Designing a minibinder against a CNVH-domain-containing protein

The target is a CNVH-domain-containing protein from leotiomyceta.

Target sequence: MSFHESAEDIRVDDNHILRARLRNFDGDFVDAEFNLDEVLGNQEGQIHWDGVNFSQSVDNVEFHIEGGGSVPVLRCFCRTSDGQEFARDVNLAERIKNDNGSFVYRGMSELSLFPHNGCASESGSSSSTAHN

Starting minibinder: MEKIYKMMVKEGSYAGGEFELIPPITESELEALIEEYRSNEDYEVEVHKLKNAIWVYVYDKGSDEPLPMLKPSFKEKEVNQ

The two are predicted to dock like this:
Amino acid sequence: MSFHESAEDIRVDDNHILRARLRNFDGDFVDAEFNLDEVLGNQEGQIHWDGVNFSQSVDNVEFHIEGGGSVPVLRCFCRTSDGQEFARDVNLAERIKNDNGSFVYRGMSELSLFPHNGCASESGSSSSTAHN
Amino acid sequence: MEKIYKMMVKEGSYAGGEFELIPPITESELEALIEEYRSNEDYEVEVHKLKNAIWVYVYDKGSDEPLPMLKPSFKEKEVNQ
């Protein structure tokens, strides 16, 4: 289920801070934020998950719910090292989830049988979701 | 002085993919293009203006697909003096 279905006031501030009020297990909406620079990178004008610091080389970041409310999309212009710019978009629901009122990144290590590893965060524990 | 925009367009897709580079367009041509989309009764058009860019979403009202039919993108080119 996409996080936007349990969220309100969703936006991206400063080109990299995803913000919303997320519904928790009690049914309350609480303020939440997530730094997309921890999980998105830009490689020569291509936005990719499992990278970092994408916002240092992009402009015009906008969040929009596309497809009649079905898809939470981020659009931007990404720069290459030689200064070209390319329009790109990313479906944030591919990896971003609402876990009890907090944004969480669903990286490769999310399904690990053993807690650990590096997931999208260099210091993260993969099994300790709500309080990581 | 009339603004010039870099134009890139993609057919509907939610995730990554290639935006096609189109020749630059003037502000007057951009306005005319948006009006052309809006004049089509089968289309729903959203225009989102940012600081120096414009995101456009064109939906086919008759489509069962919730995806935008087109996602035109416009980035203002710098004014050179």
């Amino acid at each position: 289920m996409s996080f936007h279905e349990s969220a309100e006031d969703i936006r991206v501030d400063d080109n990299h801070i995803l913000r919303a009020r997320l519904r928790n297990f009690d049914g309350d909406f609480v303020d939440a934020e997530f730094n997309l620079d921890e999980v998105l990178g830009n490689q020569e004008g291509q936005i990719h998950w499992d990278g970092v610091n994408f916002s240092q080389s992009v402009d015009n970041v906008e969040f929009h719910i596309e497809g009649g409310g079905s898809v939470p999309v981020l659009r931007c212009f990404c720069r290459t090292s030689d200064g070209q710019e390319f329009a790109r978009d990313v479906n944030l629901a591919e990896r971003i989830k609402n876990d009890n009122g907090s944004f969480v990144y669903r990286g490769m290590s999310e399904l690990s049988l053993f807690p650990h590893n590096g997931c999208a965060s260099e210091s993260g524990s993969s099994s300790s979701t709500a309080h990581n | 002085m009339e603004k010039i925009y870099k134009m890139m367009v993609k057919e509907g897709s939610y995730a990554g993919g290639e935006f096609e580079l189109i020749p630059p367009i003037t502000e007057s041509e951009l306005e005319a293009l948006i009006e052309e989309y809006r004049s089509n009764e089968d289309y729903e058009v959203e225009v989102h203006k940012l600081k120096n860019a414009i995101w456009v979403y064109v939906y086919d009202k008759g489509s069962d697909e919730p995806l935008p039919m087109l996602k035109p993108s416009f980035k203002e080119k710098e004014v050179n003096q």

Every structure and change in binding described here was predicted by computer, not measured in a lab.

The first candidate, Ser73→Ala, looked like a better binder than the starting design in the prediction. On the binder's fourth strand, serine had hydrogen-bonded to the target's Arg75, whereas alanine rested against the target's Phe77. The binder's Met8 also reached that ring, and its Lys75 gained a salt bridge to the target's Asp59. A nonpolar methyl probably suited the aromatic neighbor better than a hydroxyl did. This became the working design.

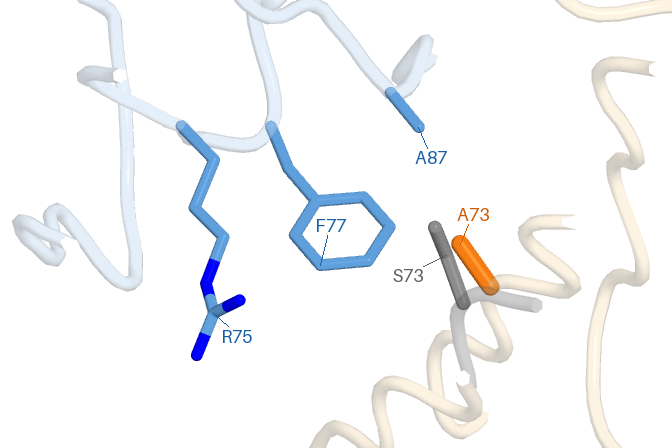
Ser73→Ala near the target's Arg75, Phe77 and Ala87, with the old side chain in gray, the new one in orange and target residues in blue. These views use one predicted model apiece and draw its polar contacts as dashes; a bond that most other predictions lack is treated as absent in the text.

With Phe19→Tyr/Lys75→Gln, the binder was predicted to bind less readily. In a binder loop, Tyr19 added hydrogen bonds to the target's Arg75 and Asp89 but lost the phenylalanine's packing against Arg88. On the fourth strand, Gln75 could hydrogen-bond to the target's Glu85 but, being neutral, gave up the lysine's salt bridges to Asp59 and Glu85. Either swap could have been responsible, and neither was kept.

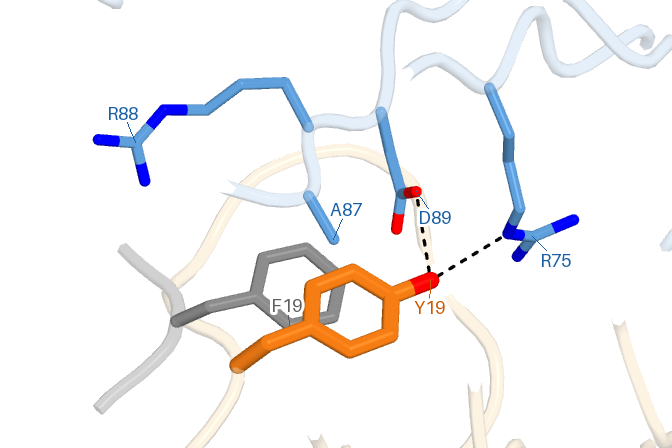
Phe19→Tyr with the target's Arg75, Ala87, Arg88 and Asp89.

The takeaway for Met8→Gln was that predicted binding improved. Methionine, on the binder's first strand, had lain against the target's Phe77, Phe86 and Ala87. Glutamine let go of Phe77, kept the rest and hydrogen-bonded to the backbone of the target's Glu85 and Ala87. It has much the same reach as methionine, and its amide tip seemed a good match for the exposed backbone of that strand. The swap joined the working design.

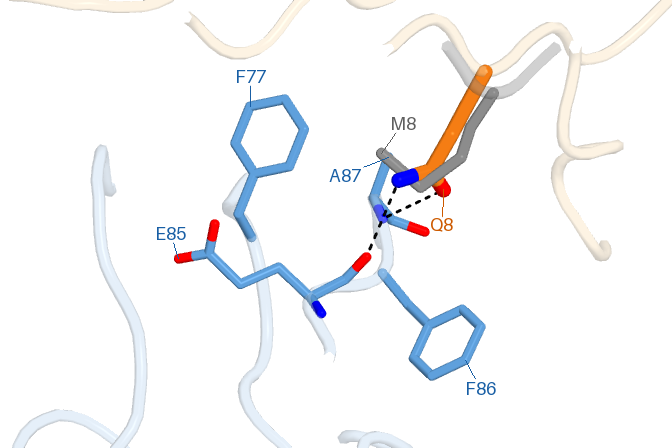
Met8→Gln with the target's Phe77, Glu85, Phe86 and Ala87.

The Gln8→Asp variant was predicted to be a far worse binder than the working design, and no reliable complex emerged. Aspartate is shorter than glutamine and cannot donate hydrogen bonds to backbone carbonyls. It may also have brought an unwelcome negative charge near the target's Glu85. Gln8 stayed.

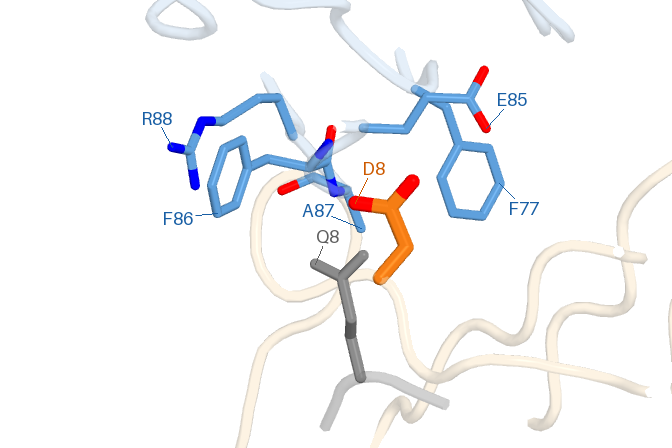
Gln8→Asp laid onto the earlier design's pose, with the target's Phe77 and Glu85 through Arg88.

Carrying Lys75→His, the binder was expected to bind far less readily, and its position on the target was uncertain. The lysine had formed salt bridges with the target's Asp59 and Glu85, hydrogen-bonded to Asn60 and lain against Phe77. Histidine, shorter and mostly uncharged, probably could not span that acidic site. The swap was dropped.

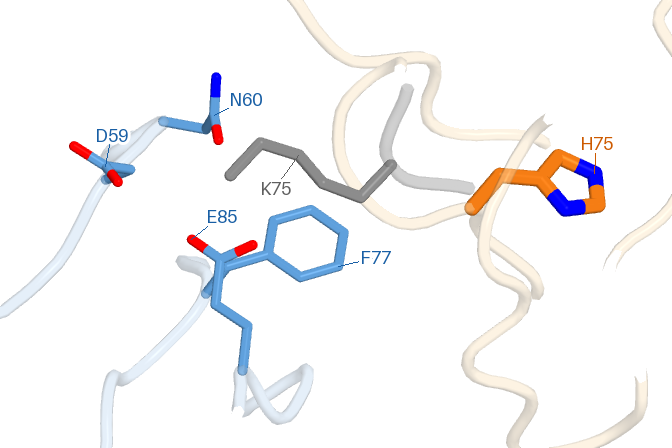
Lys75→His laid onto the earlier design's pose, with the target's Asp59, Asn60, Phe77 and Glu85.

For His48→Asp/Tyr57→Ile, computed binding improved. On the binder's second strand, histidine had simply leaned on the target's His64. Asp48 kept that contact, added a hydrogen bond to it and formed a salt bridge with the target's Arg75, though it sat near the like-charged Glu62. On the third strand, Ile57 traded the tyrosine's contacts with the target's His64 and Arg75 for packing against Glu66, and the binder's Tyr59 gained a hydrogen bond to the backbone of the target's Gly67. The new charge pair was a plausible benefit, but the swaps were only tested together. Both were carried forward.

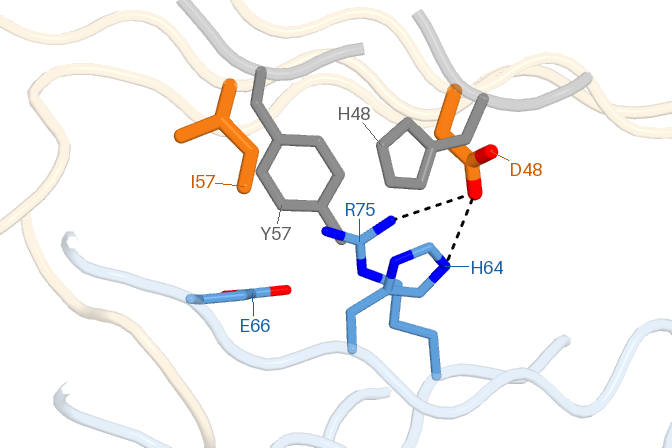
His48→Asp/Tyr57→Ile with the target's His64, Glu66 and Arg75.

The Gly12→Glu variant looked much worse than the working design in the prediction. Neither residue at this binder loop position made lasting contact with the target, so the contacts did not explain the result. Glycine allows backbone angles that other residues resist, and the loop may have needed that freedom. Gly12 was retained.

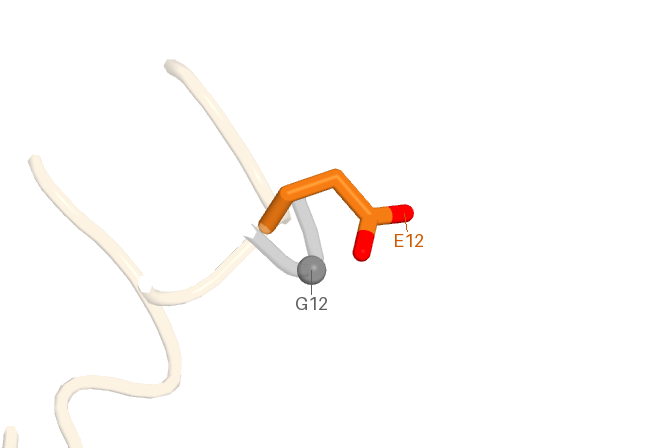
Gly12→Glu, with no target residue close enough to be drawn.

With Gly16→Arg/Phe19→Leu/Ala53→Leu/Lys75→Leu, the binder was predicted to bind far less readily and could not be placed with confidence. In the binder's loop, Gly16 had hydrogen-bonded through its backbone to the target's Asp89, while Phe19 covered Ala87 through Asp89. On the binder's strands, Ala53 had touched the target's Phe77 and Lys75 had paired with Asp59 and Glu85. Crowding, lost packing or lost charge could each have mattered, and the whole set was discarded.

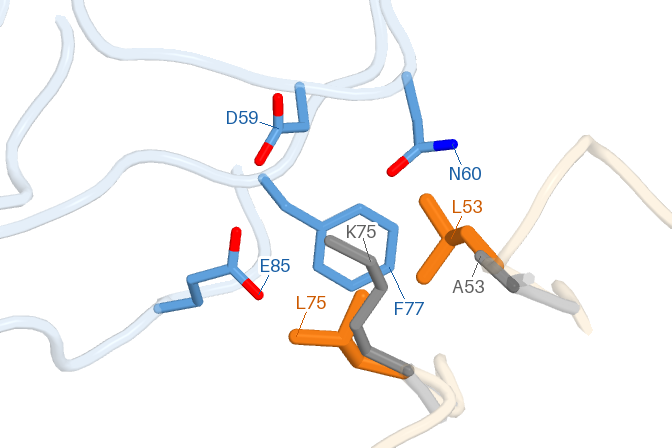
Lys75→Leu and Ala53→Leu laid onto the earlier design's pose, with the target's Asp59, Asn60, Phe77 and Glu85.

The result for Glu18→Tyr was that predicted binding deteriorated sharply. From its binder loop, the glutamate had made a salt bridge with the target's Arg88 and a hydrogen bond with Gln46. Tyrosine found no lasting partner, and the binder's nearby Ala15 came away from the target's Val73, Asp89 and Val90. The negative charge probably helped pin the loop in place. Glu18 remained.

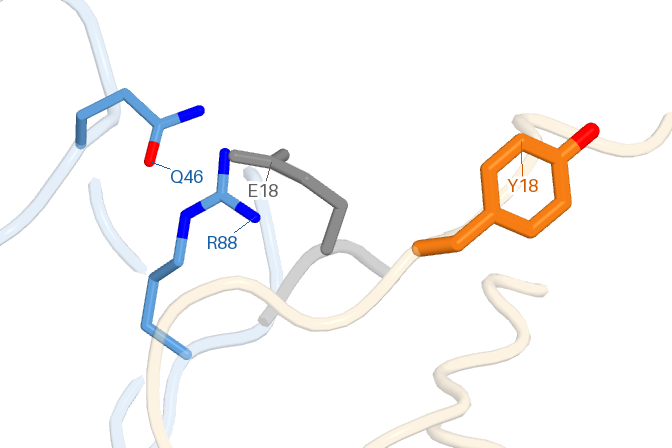
Glu18→Tyr with the target's Gln46 and Arg88.

The Gln8→Leu variant was modelled as a far poorer binder than the working design. Leucine touched the target's Phe77 and Ala87 but lost Phe86 and the glutamine's hydrogen bonds to the target's backbone. The binder's Val9 made new contacts along that strand, while its Lys10 lost a salt bridge to the target's Asp89. Since nonpolar methionine had been tolerated here, leucine's shorter, branched shape may have mattered along with the missing amide. It was not adopted.

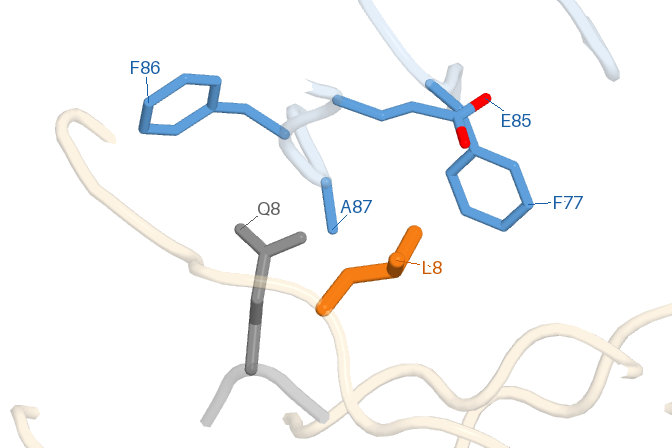
Gln8→Leu with the target's Phe77, Glu85, Phe86 and Ala87.

Given Ala15→Asp/Lys71→Glu/Phe74→Leu/Lys75→Gly, the binder was expected to bind much less readily, with no dependable binding position. Its Ala15 had nestled against the target's Val73, Asp89, Val90 and Asn91, and its Phe74 had only grazed Phe77. The binder's Lys71 had paired with the target's Glu66 and Asp89, and its Lys75 with Asp59 and Glu85. Removing lysines and adding acids opposite these acidic residues probably caused repulsion, though no single swap could be blamed. None was kept.

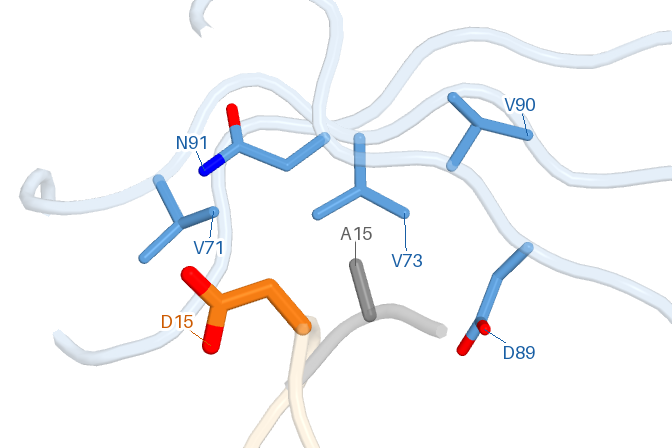
Ala15→Asp laid onto the earlier design's pose, with the target's Val71, Val73, Asp89, Val90 and Asn91.

For Leu50→Ser, computed binding fell steeply. This binder loop leucine had rested on the target's Asn60 and Glu62, while serine only brushed Glu62. Elsewhere, the binder's Ala15 lost its hold on the target's Val73, Asp89 and Asn91. Even polar side chains offer carbon surface to pack against, and serine was probably too small to use it. The working design kept Leu50.

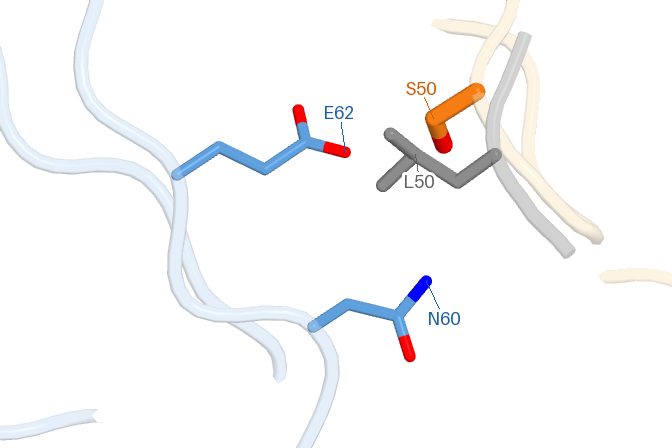
Leu50→Ser with the target's Asn60 and Glu62.

The Phe19→Leu variant looked like a much weaker binder than the working design in the prediction. Phenylalanine had spread across the target's Ala87, Arg88 and Asp89, whereas leucine touched Phe86 and Arg88. The binder's Gln8 also stopped packing against the target's Ala87, and its Ala15 slipped off Val73 and Asp89. A broad, flat ring seemed to cover this strand in a way that leucine could not, and Phe19 stayed.

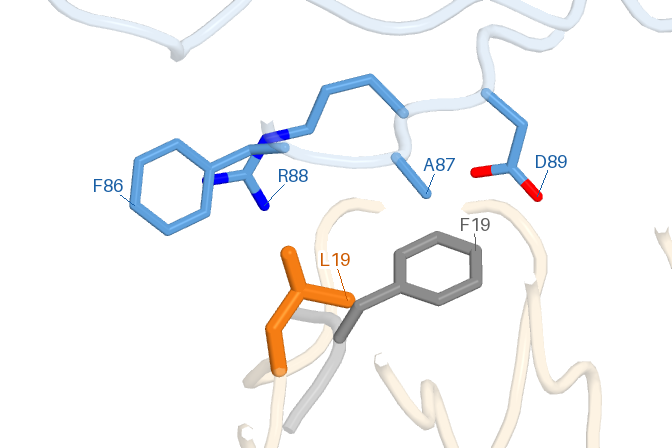
Phe19→Leu with the target's Phe86, Ala87, Arg88 and Asp89.

With Trp55→Phe, the binder was predicted to bind far less readily, and no trustworthy arrangement of the complex was found. From the binder's third strand, tryptophan had lain across the target's Arg75, Phe77 and Ala87. Phenylalanine is also aromatic, but its smaller ring probably could not bridge the target's neighboring strands as well. The swap was set aside.

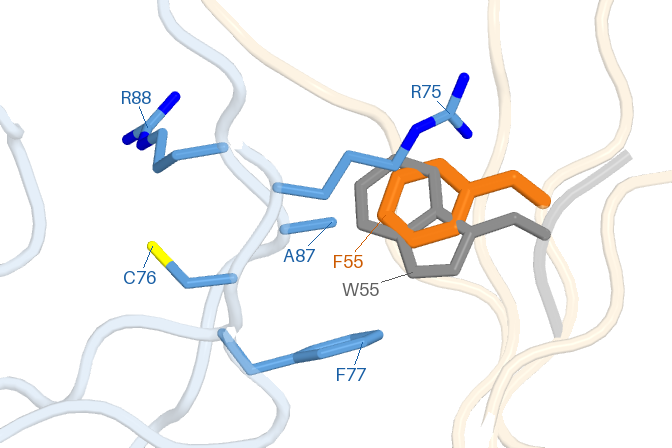
Trp55→Phe with the target's Arg75, Cys76, Phe77, Ala87 and Arg88.

The upshot of Lys6→Phe/Asp48→Ile/Tyr59→Leu/Phe74→Ser was a large drop in predicted binding, with no convincing placement of the binder. Its Lys6 and Tyr59 had hydrogen-bonded to the target's backbone at Glu85 and Gly67, respectively, and its Asp48 had engaged His64 and Arg75. Nonpolar side chains could not reproduce those bonds. The binder's Phe74 had hardly met the target but might have supported the fold. The causes could not be separated, and the working design was unchanged.

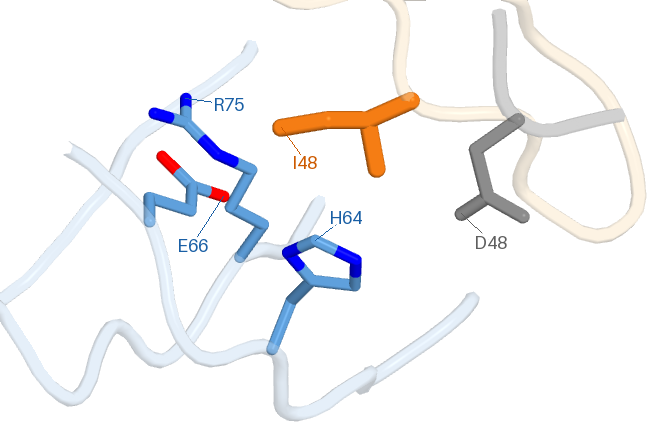
Asp48→Ile with the target's His64, Glu66 and Arg75.

The Ala15→Arg variant was computed to be a far worse binder than the working design. Alanine had fitted against the target's Val73, Asp89, Val90 and Asn91. Arginine made no stable contact, even with the oppositely charged Asp89, and the binder's Gly16 lost its backbone hydrogen bonds to that residue. The long side chain probably did not fit and displaced the loop. It was not carried forward.

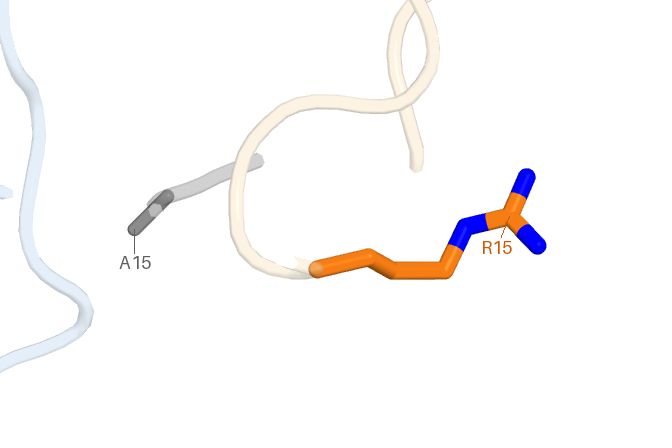
Ala15→Arg, with the old binder laid onto the new pose and no target residue close enough to be drawn.

Carrying Ser13→Gly/Ala15→Pro/Asp42→Asn/Pro72→Phe, the binder was predicted to bind more readily. Its Pro15 kept alanine's contacts with the target's Val73, Asp89, Val90 and Asn91, and its Gly13 just skimmed Glu66. Binder positions 42 and 72 had no lasting target contact before or after. The binder's Ile57 picked up the target's Arg75, while its Asp48 lost the hydrogen bond to His64 but was no longer close to Glu62. A compact, rigid proline may have steadied the loop, though the contacts did not single out a cause. All these swaps entered the working design.

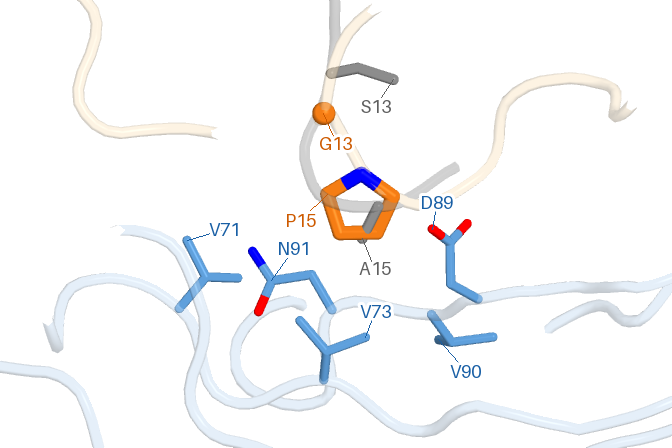
Ala15→Pro and Ser13→Gly with the target's Val71, Val73, Asp89, Val90 and Asn91.

For Gln8→Trp/Pro66→Arg, predicted binding deteriorated. The binder's Trp8 spread over the target's Phe77, Glu85, Phe86 and Ala87 but lacked glutamine's hydrogen bonds to the backbone. The binder's Leu21 and Trp55 lost contact with the target's Phe86 and Ala87, respectively, which suggested crowding. In a binder loop, Arg66 stayed at the fringe near the target's Gly67 and Gly68, much as proline had. Position 8 seemed the likelier cause, but the pair was tested together, and neither swap was kept.

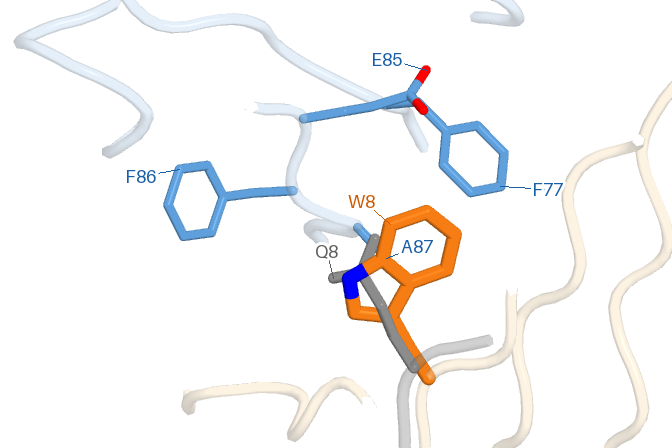
Gln8→Trp with the target's Phe77, Glu85, Phe86 and Ala87.

The best design overall therefore carried Met8→Gln/Ser13→Gly/Ala15→Pro/Asp42→Asn/His48→Asp/Tyr57→Ile/Pro72→Phe/Ser73→Ala. It was predicted to bind far better than the starting design, with a confidently modelled interface.

Final minibinder: MEKIYKMQVKEGGYPGGEFELIPPITESELEALIEEYRSNENYEVEVDKLKNAIWVIVYDKGSDEPLPMLKFAFKEKEVNQ

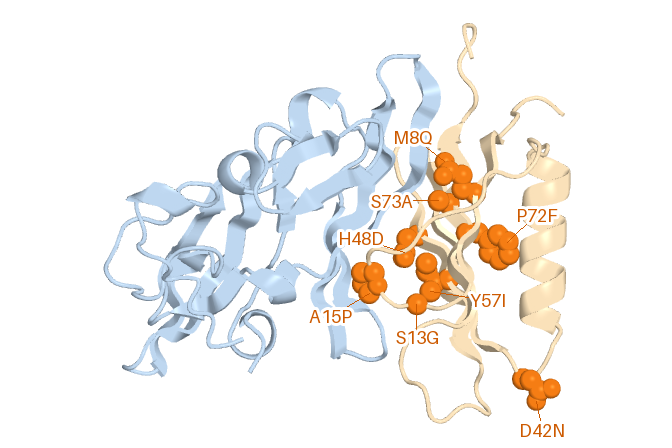
The final complex, with the target in pale blue, the binder in pale orange and side chains that differ from the start as orange spheres.

Along the target's strand from Glu85 to Asn91, the predictions favored a close fit of both shape and polarity. The binder did best with glutamine at position 8 to bond to the backbone, phenylalanine at 19 to cover the strand, and glutamate at 18 to meet the target's Arg88. It also did well with compact alanine or proline at 15, followed by Gly16 lying against the target's Asp89.

Around the target's Arg75 and Phe77, the predictions favored tryptophan at binder position 55 and alanine at 73. The binder's Leu50 covered the target's Asn60 and Glu62, and its Lys75 paired with Glu85. With less direct evidence, they also favored lysines at binder positions 10 and 71 facing the target's Asp89, and Asp48 together with Ile57 beside the target's Arg75.

The changes to avoid, by these predictions, were shrinking the binder's side chains at 19, 50 or 55, removing the charges at 18 or 75, and putting aspartate or leucine at 8 or arginine at 15. The binder's Gly12 was also best left alone, even though it made no lasting contact with the target.